The target is the bacterial ribonuclease VapC. The site considered here is a stretch of helical surface together with a neighbouring loop, and the binder is a 118-residue nanobody.

Target sequence: MYLVDTNVISEARKGPRANVGVLDFLSEASPGDLYLSVQTIGELRRGVERIRNRGDAPQARLLEDWLDRVLTEYADRILDFDADCAQVWGKLMAPHPQHPIDKQIAAVALIHDLVVVTRNTSDFAGTGVALLDPFQ

Starting nanobody: EVQLVESGGGLVQPGGSLRLSCAASGYTFDNADIGWYRQAPGKGREFVAAISGSGSTWYADSVKGRFTISRDNSKNTVYLQMNSLRAEDTAVYYCAAFLGGDGLGAYWGQGTQVTVSS

Modelled complex:
């Protein structure tokens, strides 16, 4: 069971030219085993709106359409950040305040016993979350 | 259900040529992005070539000038023409279809063996 981070989902969007390790991970994992956090959805939306704010409406529309497909495909596998997650997050932040959003993602993964799939495994150091870097 | 079938693999001498085919059933390729990948024994899978729905192409540096990807939407098929084959091109070759243009909905074939040997 996997919690897929923003950098992996964004890489997958590249299609045939995506990192082959990411493509291999996605081809081998069962679709029902892949989860997203609300933080990842927020980061993807931020990316869309950043492009829109720069004035590139056509590219923003293309990314928005893609994000809508992600939301539809994962509609039942997007995990909320509730009070239990917030308590774990507070524990993770007390000794090491760096990477607060990544630690929120780690908190979700710890609550649900998920492996975080990410390029940036060092950003999760000290959290005790299980990690997988699929990038080759 | 989308199914992809690779064909055209085989044994060939160095300097020879093969043409691989990737035929789809259960889906019409007309706008899909299609990629060719290969996996040599003991190595990870690697990108070889891709063609977009609009006909744009991309190649790995190791195959540029030797391999050509093309599509024939009337036959629902993508081809990989492989010329000037070398021993290091020996691998199982896979095609993948990227429905919606991304890797989240990719479909993979089962592969065809290409062996380049004297």

Every structure and outcome here is computed, and nothing has been measured. Numbering runs sequentially along each chain, without an antibody numbering scheme. Changes are always in the binder, and each trial is compared with the reference, the best design so far.

At the start, the binder's framework, CDR1 and CDR2 meet the target around Pro16, Arg17, Val20 and Asp24, while CDR3 reaches from the target's loop across to Leu26, Trp66 and Arg69.

## Trial 1

Problem: Predict the effect of G103P and A106V, both in CDR3, on complex formation.

Solution: Complex formation is predicted to be favoured. Gly103 made a backbone hydrogen bond with the target's Ala12, whereas Pro103 rests against its Trp66, Arg69, Val70 and Glu73. Ala106 had no consistent partner, but Val106 meets the target's Leu23, Leu26 and Ser27. Both add nonpolar surface, and proline may stiffen the loop, though their shares cannot be separated. Both enter the reference.

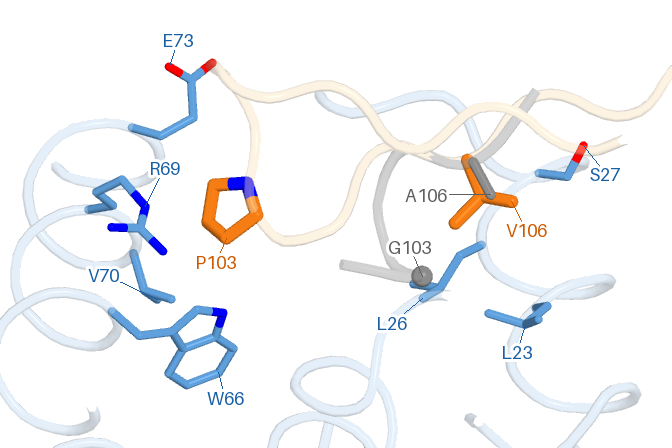
G103P and A106V near target Leu23, Leu26, Trp66 and Val70, with the old binder laid onto the new pose, old side chains gray, new ones orange and target residues blue. Dashes in these pictures mark polar contacts in a single prediction; the description keeps to bonds found in a majority of the models.

## Trial 2

Problem: Are A50F in CDR2 and F98L and L104F in CDR3 likely to hurt the interaction?

Solution: Yes, the prediction is that they hurt it, and the reference stays. Phe50 adds the target's Arg17 to its Pro16 contact. Phe104 keeps leucine's partners, target Ile9 and Tyr74, and reaches others including Ala12, Leu26 and Val70. Leu98, however, loses the target's Leu23. That loss, or crowding by the new rings, may outweigh the added contacts.

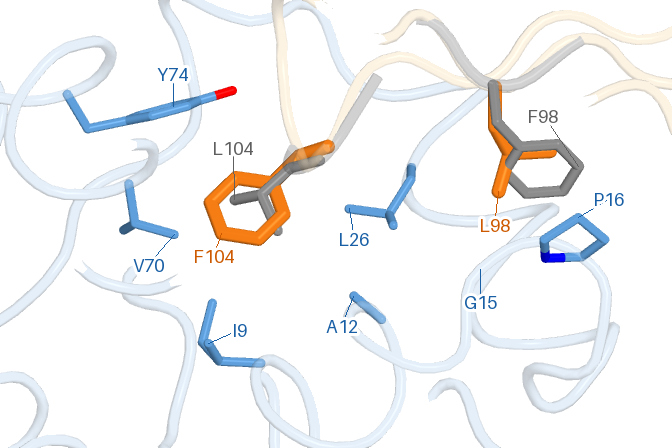
L104F and F98L with target Ile9, Pro16, Leu26, Val70 and Tyr74.

## Trial 3

Problem: Could D33I in CDR1, with G101Q and D102H in CDR3, give a tighter hold?

Solution: No, the predicted hold stays similar, so none is kept. Ile33 touches the target's Pro16 as aspartate did, and position 101 remains peripheral. Asp102 sat near the target's like-charged Glu73 and hydrogen-bonded to its Tyr74. His102 bonds to Glu73 instead, so the relief from repulsion may be offset by losing Tyr74.

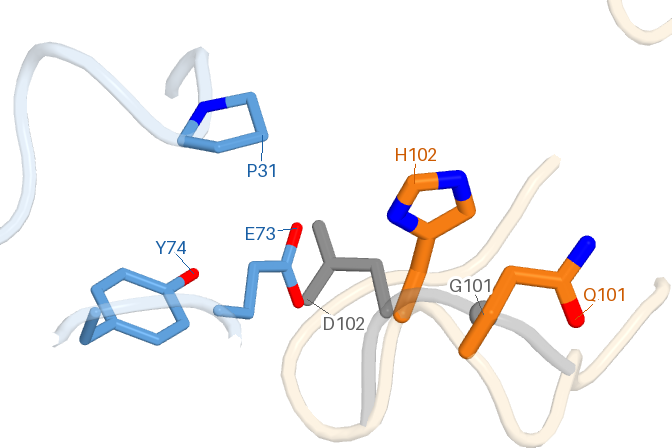
D102H and G101Q with target Pro31, Glu73 and Tyr74.

## Trial 4

Problem: Predict how D33E in CDR1 and Y107I in CDR3 affect complex formation.

Solution: They are predicted to leave it essentially unaffected, and the reference stands. Glu33 preserves both the charge and the contact with target Pro16. Ile107, like the tyrosine before it, only grazes target Ser27. Neither alters the interface much.

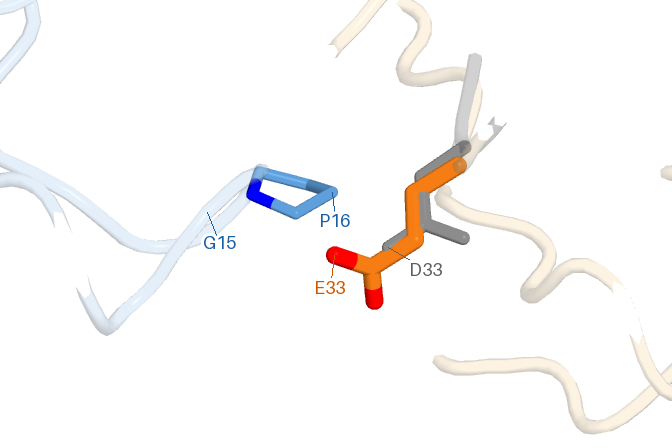
D33E beside target Gly15 and Pro16.

## Trial 5

Problem: Would you expect L104W and Y107S, in CDR3, to harm the interaction?

Solution: Yes, harm is predicted, and both are discarded. Trp104 extends beyond target Ile9 and Tyr74 to Ala12, Leu26 and Val70, while Ser107 loses a faint contact with target Ser27. Nearby, the binder's Pro103 loses target Trp66, and its Asp102 no longer nestles against Glu73 and Tyr74. A large ring at 104 may displace its neighbours, although neither this trial nor trial 2 tests it alone.

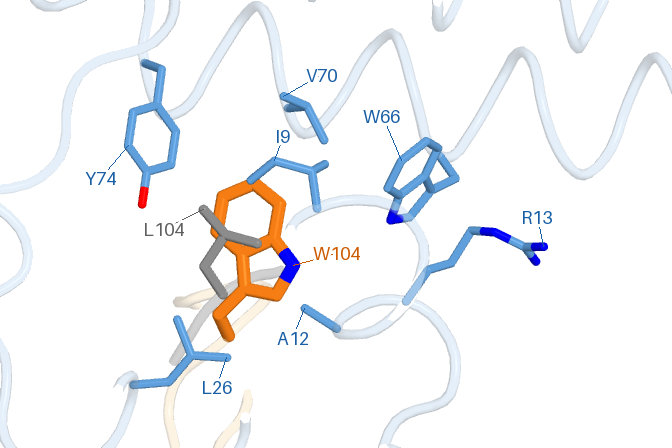
L104W among target Ile9, Ala12, Leu26, Trp66, Val70 and Tyr74.

## Trial 6

Problem: Could the CDR3 changes F98V and V106L tighten the hold?

Solution: No, the predicted hold is far looser, and the reference stays. Phe98 covered the target's Gly15, Pro16 and Leu23, but the shorter valine only brushes the first two. Leu106 keeps target Leu23 while losing Leu26 and Ser27. The binder's Tyr37, Phe47 and Ala50 also stop pressing against Pro16, suggesting that the fit around the target's loop is disturbed.

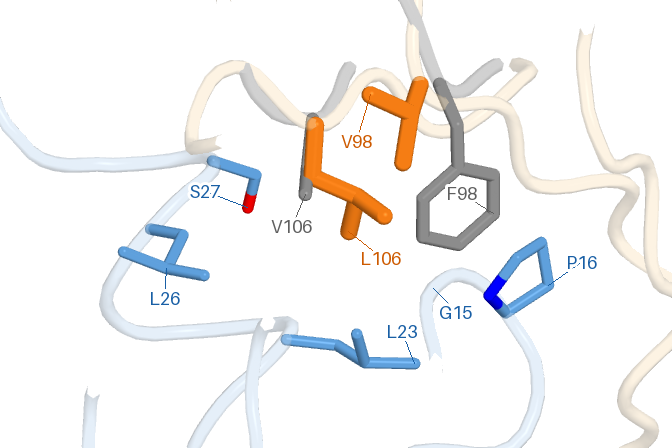
V106L and F98V with target Gly15, Pro16, Leu23, Leu26 and Ser27.

## Trial 7

Problem: What do G101D and V106A, in CDR3, do to complex formation?

Solution: Complex formation is predicted to be disfavoured, so neither is kept. Ala106 only skims the target's Leu23, Leu26 and Ser27, where valine sat snugly. Asp101, like glycine, hardly reaches target Glu73, but it brings a negative charge toward that acid. Lost nonpolar contact is a plausible cause, and repulsion may contribute.

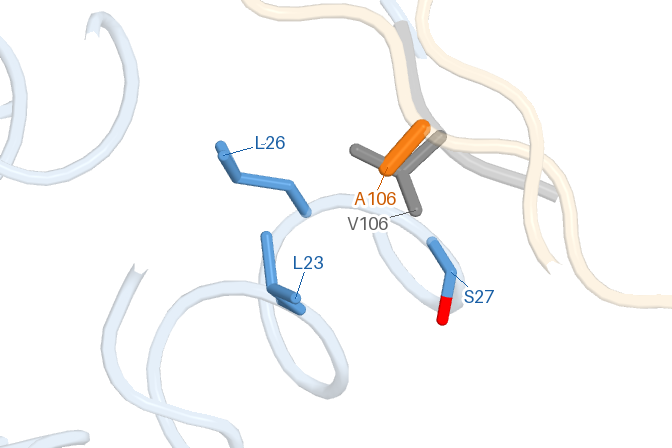
V106A facing target Leu23, Leu26 and Ser27.

## Trial 8

Problem: Is pairing W58D in CDR2 with G100V in CDR3 likely to hurt the interaction?

Solution: No, it is predicted to help. Trp58 only grazed the target's Arg17, whereas Asp58 forms a salt bridge with it, and the binder's Tyr59 gains a backbone hydrogen bond to the same residue. Position 100 stays in marginal contact with target Arg69. Charge pairing is the likelier explanation, though it is not tested alone. Both changes join the reference.

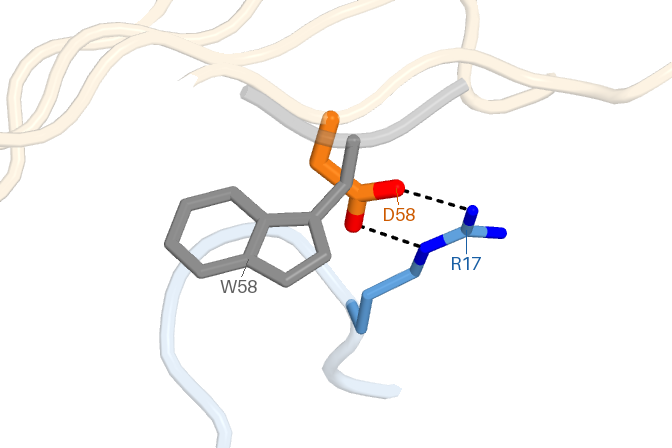
W58D beside target Arg17.

## Trial 9

Problem: Could G101F and P103Q, in CDR3, strengthen the binder's grip?

Solution: No, the modelled grip is looser, and the reference holds. Phe101 scarcely touches target Glu73, just as glycine did. Gln103 keeps proline's partners, target Trp66, Arg69, Val70 and Glu73, and adds hydrogen bonding to Glu73. These contacts do not explain the decline, which may reflect the loss of proline's rigidity or a poorly accommodated Phe101.

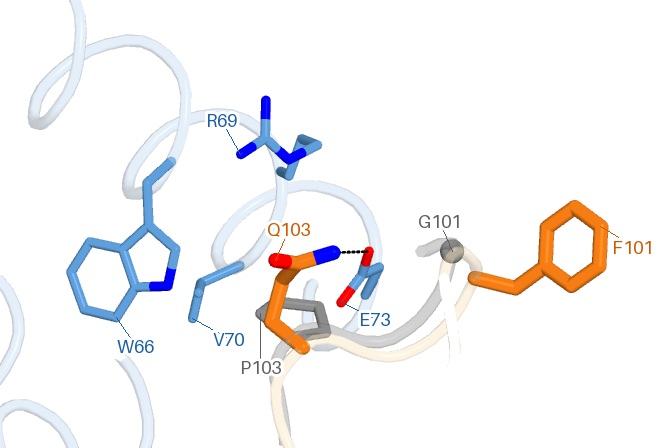
P103Q and G101F with target Trp66, Arg69, Val70 and Glu73.

## Trial 10

Problem: Predict the effect of D102H and G105D, in CDR3, on complex formation.

Solution: Little or no effect is predicted, so the reference is unchanged. His102 again replaces repulsion from target Glu73 with a hydrogen bond and gives up target Tyr74. Position 105, previously without a regular partner, now puts an acid near Glu73. The unfavourable charge pairing has apparently just moved along the loop.

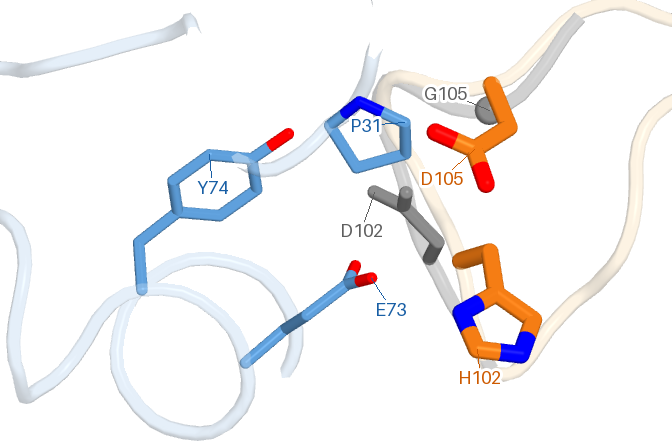
D102H and G105D with target Pro31, Glu73 and Tyr74.

## Trial 11

Problem: Is A32I in CDR1, together with D102H and G105D, likely to weaken the interaction?

Solution: No, the combination is predicted to help, and all three enter the reference. His102 and Asp105 meet target Glu73 as in trial 10, so A32I is the distinguishing change. Yet neither alanine nor isoleucine at 32 consistently touches the target. The binder's Val100 gains a backbone hydrogen bond to target Arg69, while its Asp33 leaves Pro16. Ile32 may act indirectly on loop shape, but the contacts do not settle this.

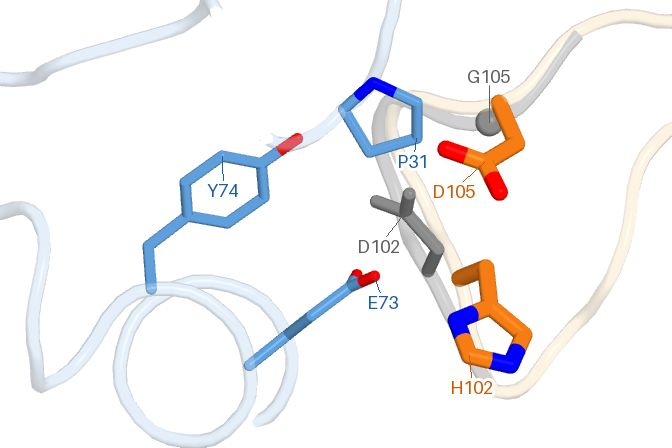
D102H and G105D, in the design also carrying A32I, with target Pro31, Glu73 and Tyr74.

## Trial 12

Problem: Could H102F and V106L, in CDR3, give a tighter hold?

Solution: No, a much looser hold is predicted, and both are dropped. Phe102 still touches target Glu73 but cannot replace histidine's hydrogen bond. Leu106 contacts target Leu23, Leu26 and Ser27, yet loses the backbone hydrogen bond that Val106 makes with Ser27 in the reference. Leucine at 106 also featured in trial 6, which suggests a poor fit, though it never appears alone.

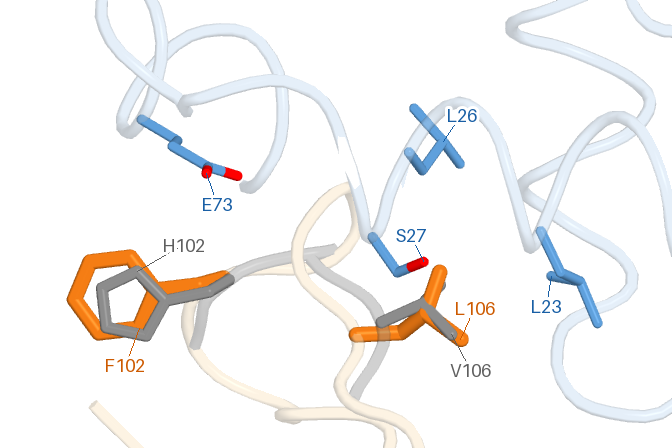
V106L and H102F with target Leu23, Leu26, Ser27 and Glu73.

## Trial 13

Problem: Predict how Y59H in CDR2, with F98M and V106I in CDR3, affects complex formation.

Solution: It is predicted to be disfavoured, and the reference stays. His59 retains the backbone bond to target Arg17, and Met98 still meets target Gly15, Pro16 and Leu23. Ile106 keeps valine's partners but loses the backbone bond to target Ser27. Slight extra bulk at 106, or a flexible chain replacing the flat ring at 98, could be responsible.

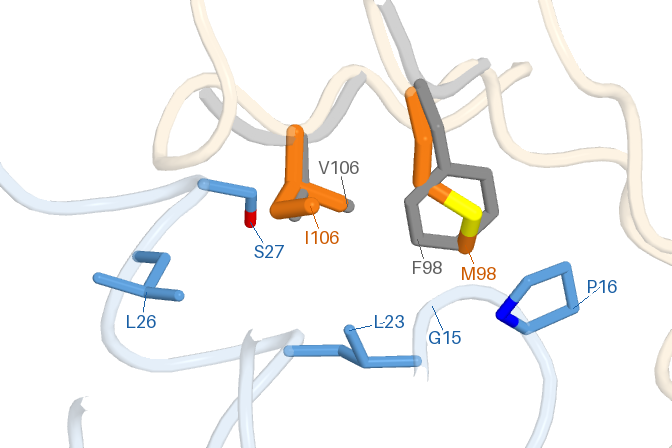
V106I and F98M with target Gly15, Pro16, Leu23, Leu26 and Ser27.

## Trial 14

Problem: Would the CDR3 changes G101L, L104E and V106G be expected to hurt the interaction?

Solution: Yes, they are predicted to hurt it badly, and none is kept. The variant cannot be placed reliably on the target, so its contacts are unknown. Gly101 was peripheral, but Leu104 lay against target Ile9, Trp66 and Tyr74, and Val106 against Leu23, Leu26 and Ser27. Putting a charge at one greasy contact and removing the side chain from the other plausibly undoes both anchors.

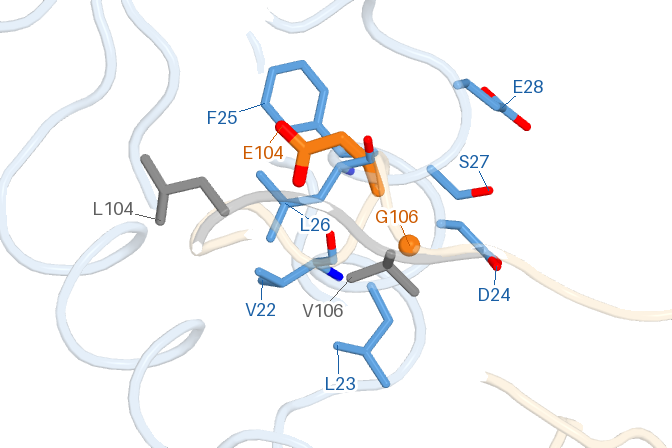
L104E and V106G, with the variant laid onto the earlier design's pose, near target Leu23, Leu26 and Ser27.

## Trial 15

Problem: Could G101T and P103G, in CDR3, make the hold firmer?

Solution: No, the computed hold is far looser, and the reference remains. Position 101 stays marginal, brushing target Arg69 instead of Glu73. Gly103 gives up proline's contacts with target Trp66, Arg69 and Val70 and only skims Ala12 and Leu26. The binder's His102 also loses its bond to Glu73, and its Leu104 loses Trp66, consistent with proline organising this stretch of loop.

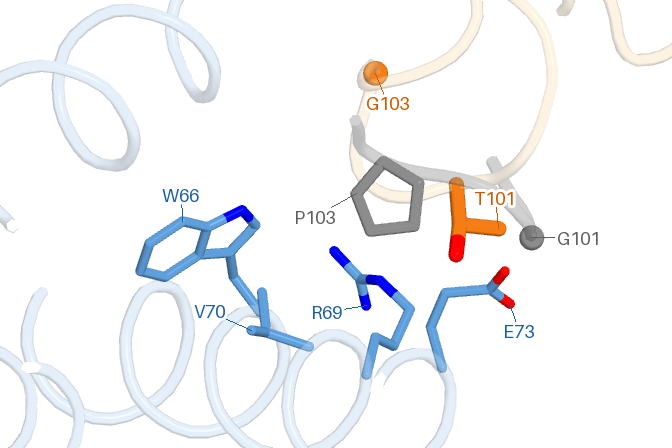
P103G and G101T with target Trp66, Arg69, Val70 and Glu73.

## What the target wants

The best design overall comes from trial 11 and carries A32I, W58D, G100V, D102H, G103P, G105D and A106V. It is predicted to bind far better than the start, with a confidently modelled interface.

Final nanobody: EVQLVESGGGLVQPGGSLRLSCAASGYTFDNIDIGWYRQAPGKGREFVAAISGSGSTDYADSVKGRFTISRDNSKNTVYLQMNSLRAEDTAVYYCAAFLVGHPLDVYWGQGTQVTVSS

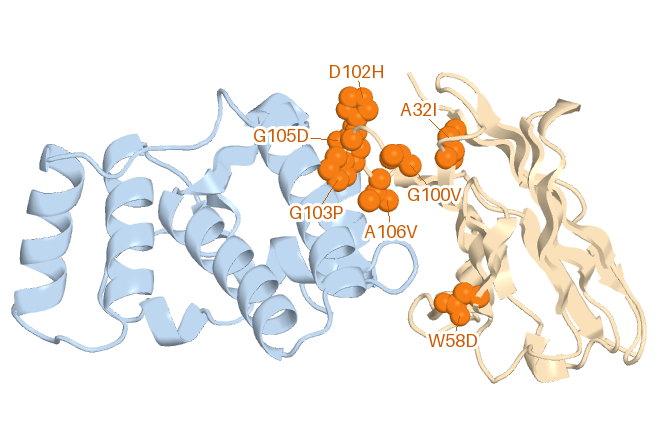
The whole final complex, with the target pale blue, the binder pale orange and side chains that differ from the start as orange spheres.

The predictions favour closely fitted nonpolar side chains in CDR3. These are phenylalanine at 98 over the target's Gly15, Pro16 and Leu23, proline at 103 against Trp66, Arg69 and Val70, leucine at 104 against Ile9, Trp66 and Tyr74, and valine at 106 against Leu23, Leu26 and Ser27.

Around this core, the models favour an acid at binder position 58 facing the target's Arg17. The binder's Tyr37, Phe47 and Ala50 cover target Pro16, while its Arg45 and Trp108 make polar contacts with target Asp24, although the framework residues are never varied. His102 offers target Glu73 a hydrogen bond, but it and Asp105 accompany a predicted gain only alongside Ile32. Positions 33 and 107 appear more tolerant.

The predictions argue against replacing Phe98 or Pro103, placing an aromatic ring or an acid at 104, and making 106 either larger or smaller than valine. Because these changes come in combinations, each warning is an inference, but together they suggest that fit matters more to this target than added bulk.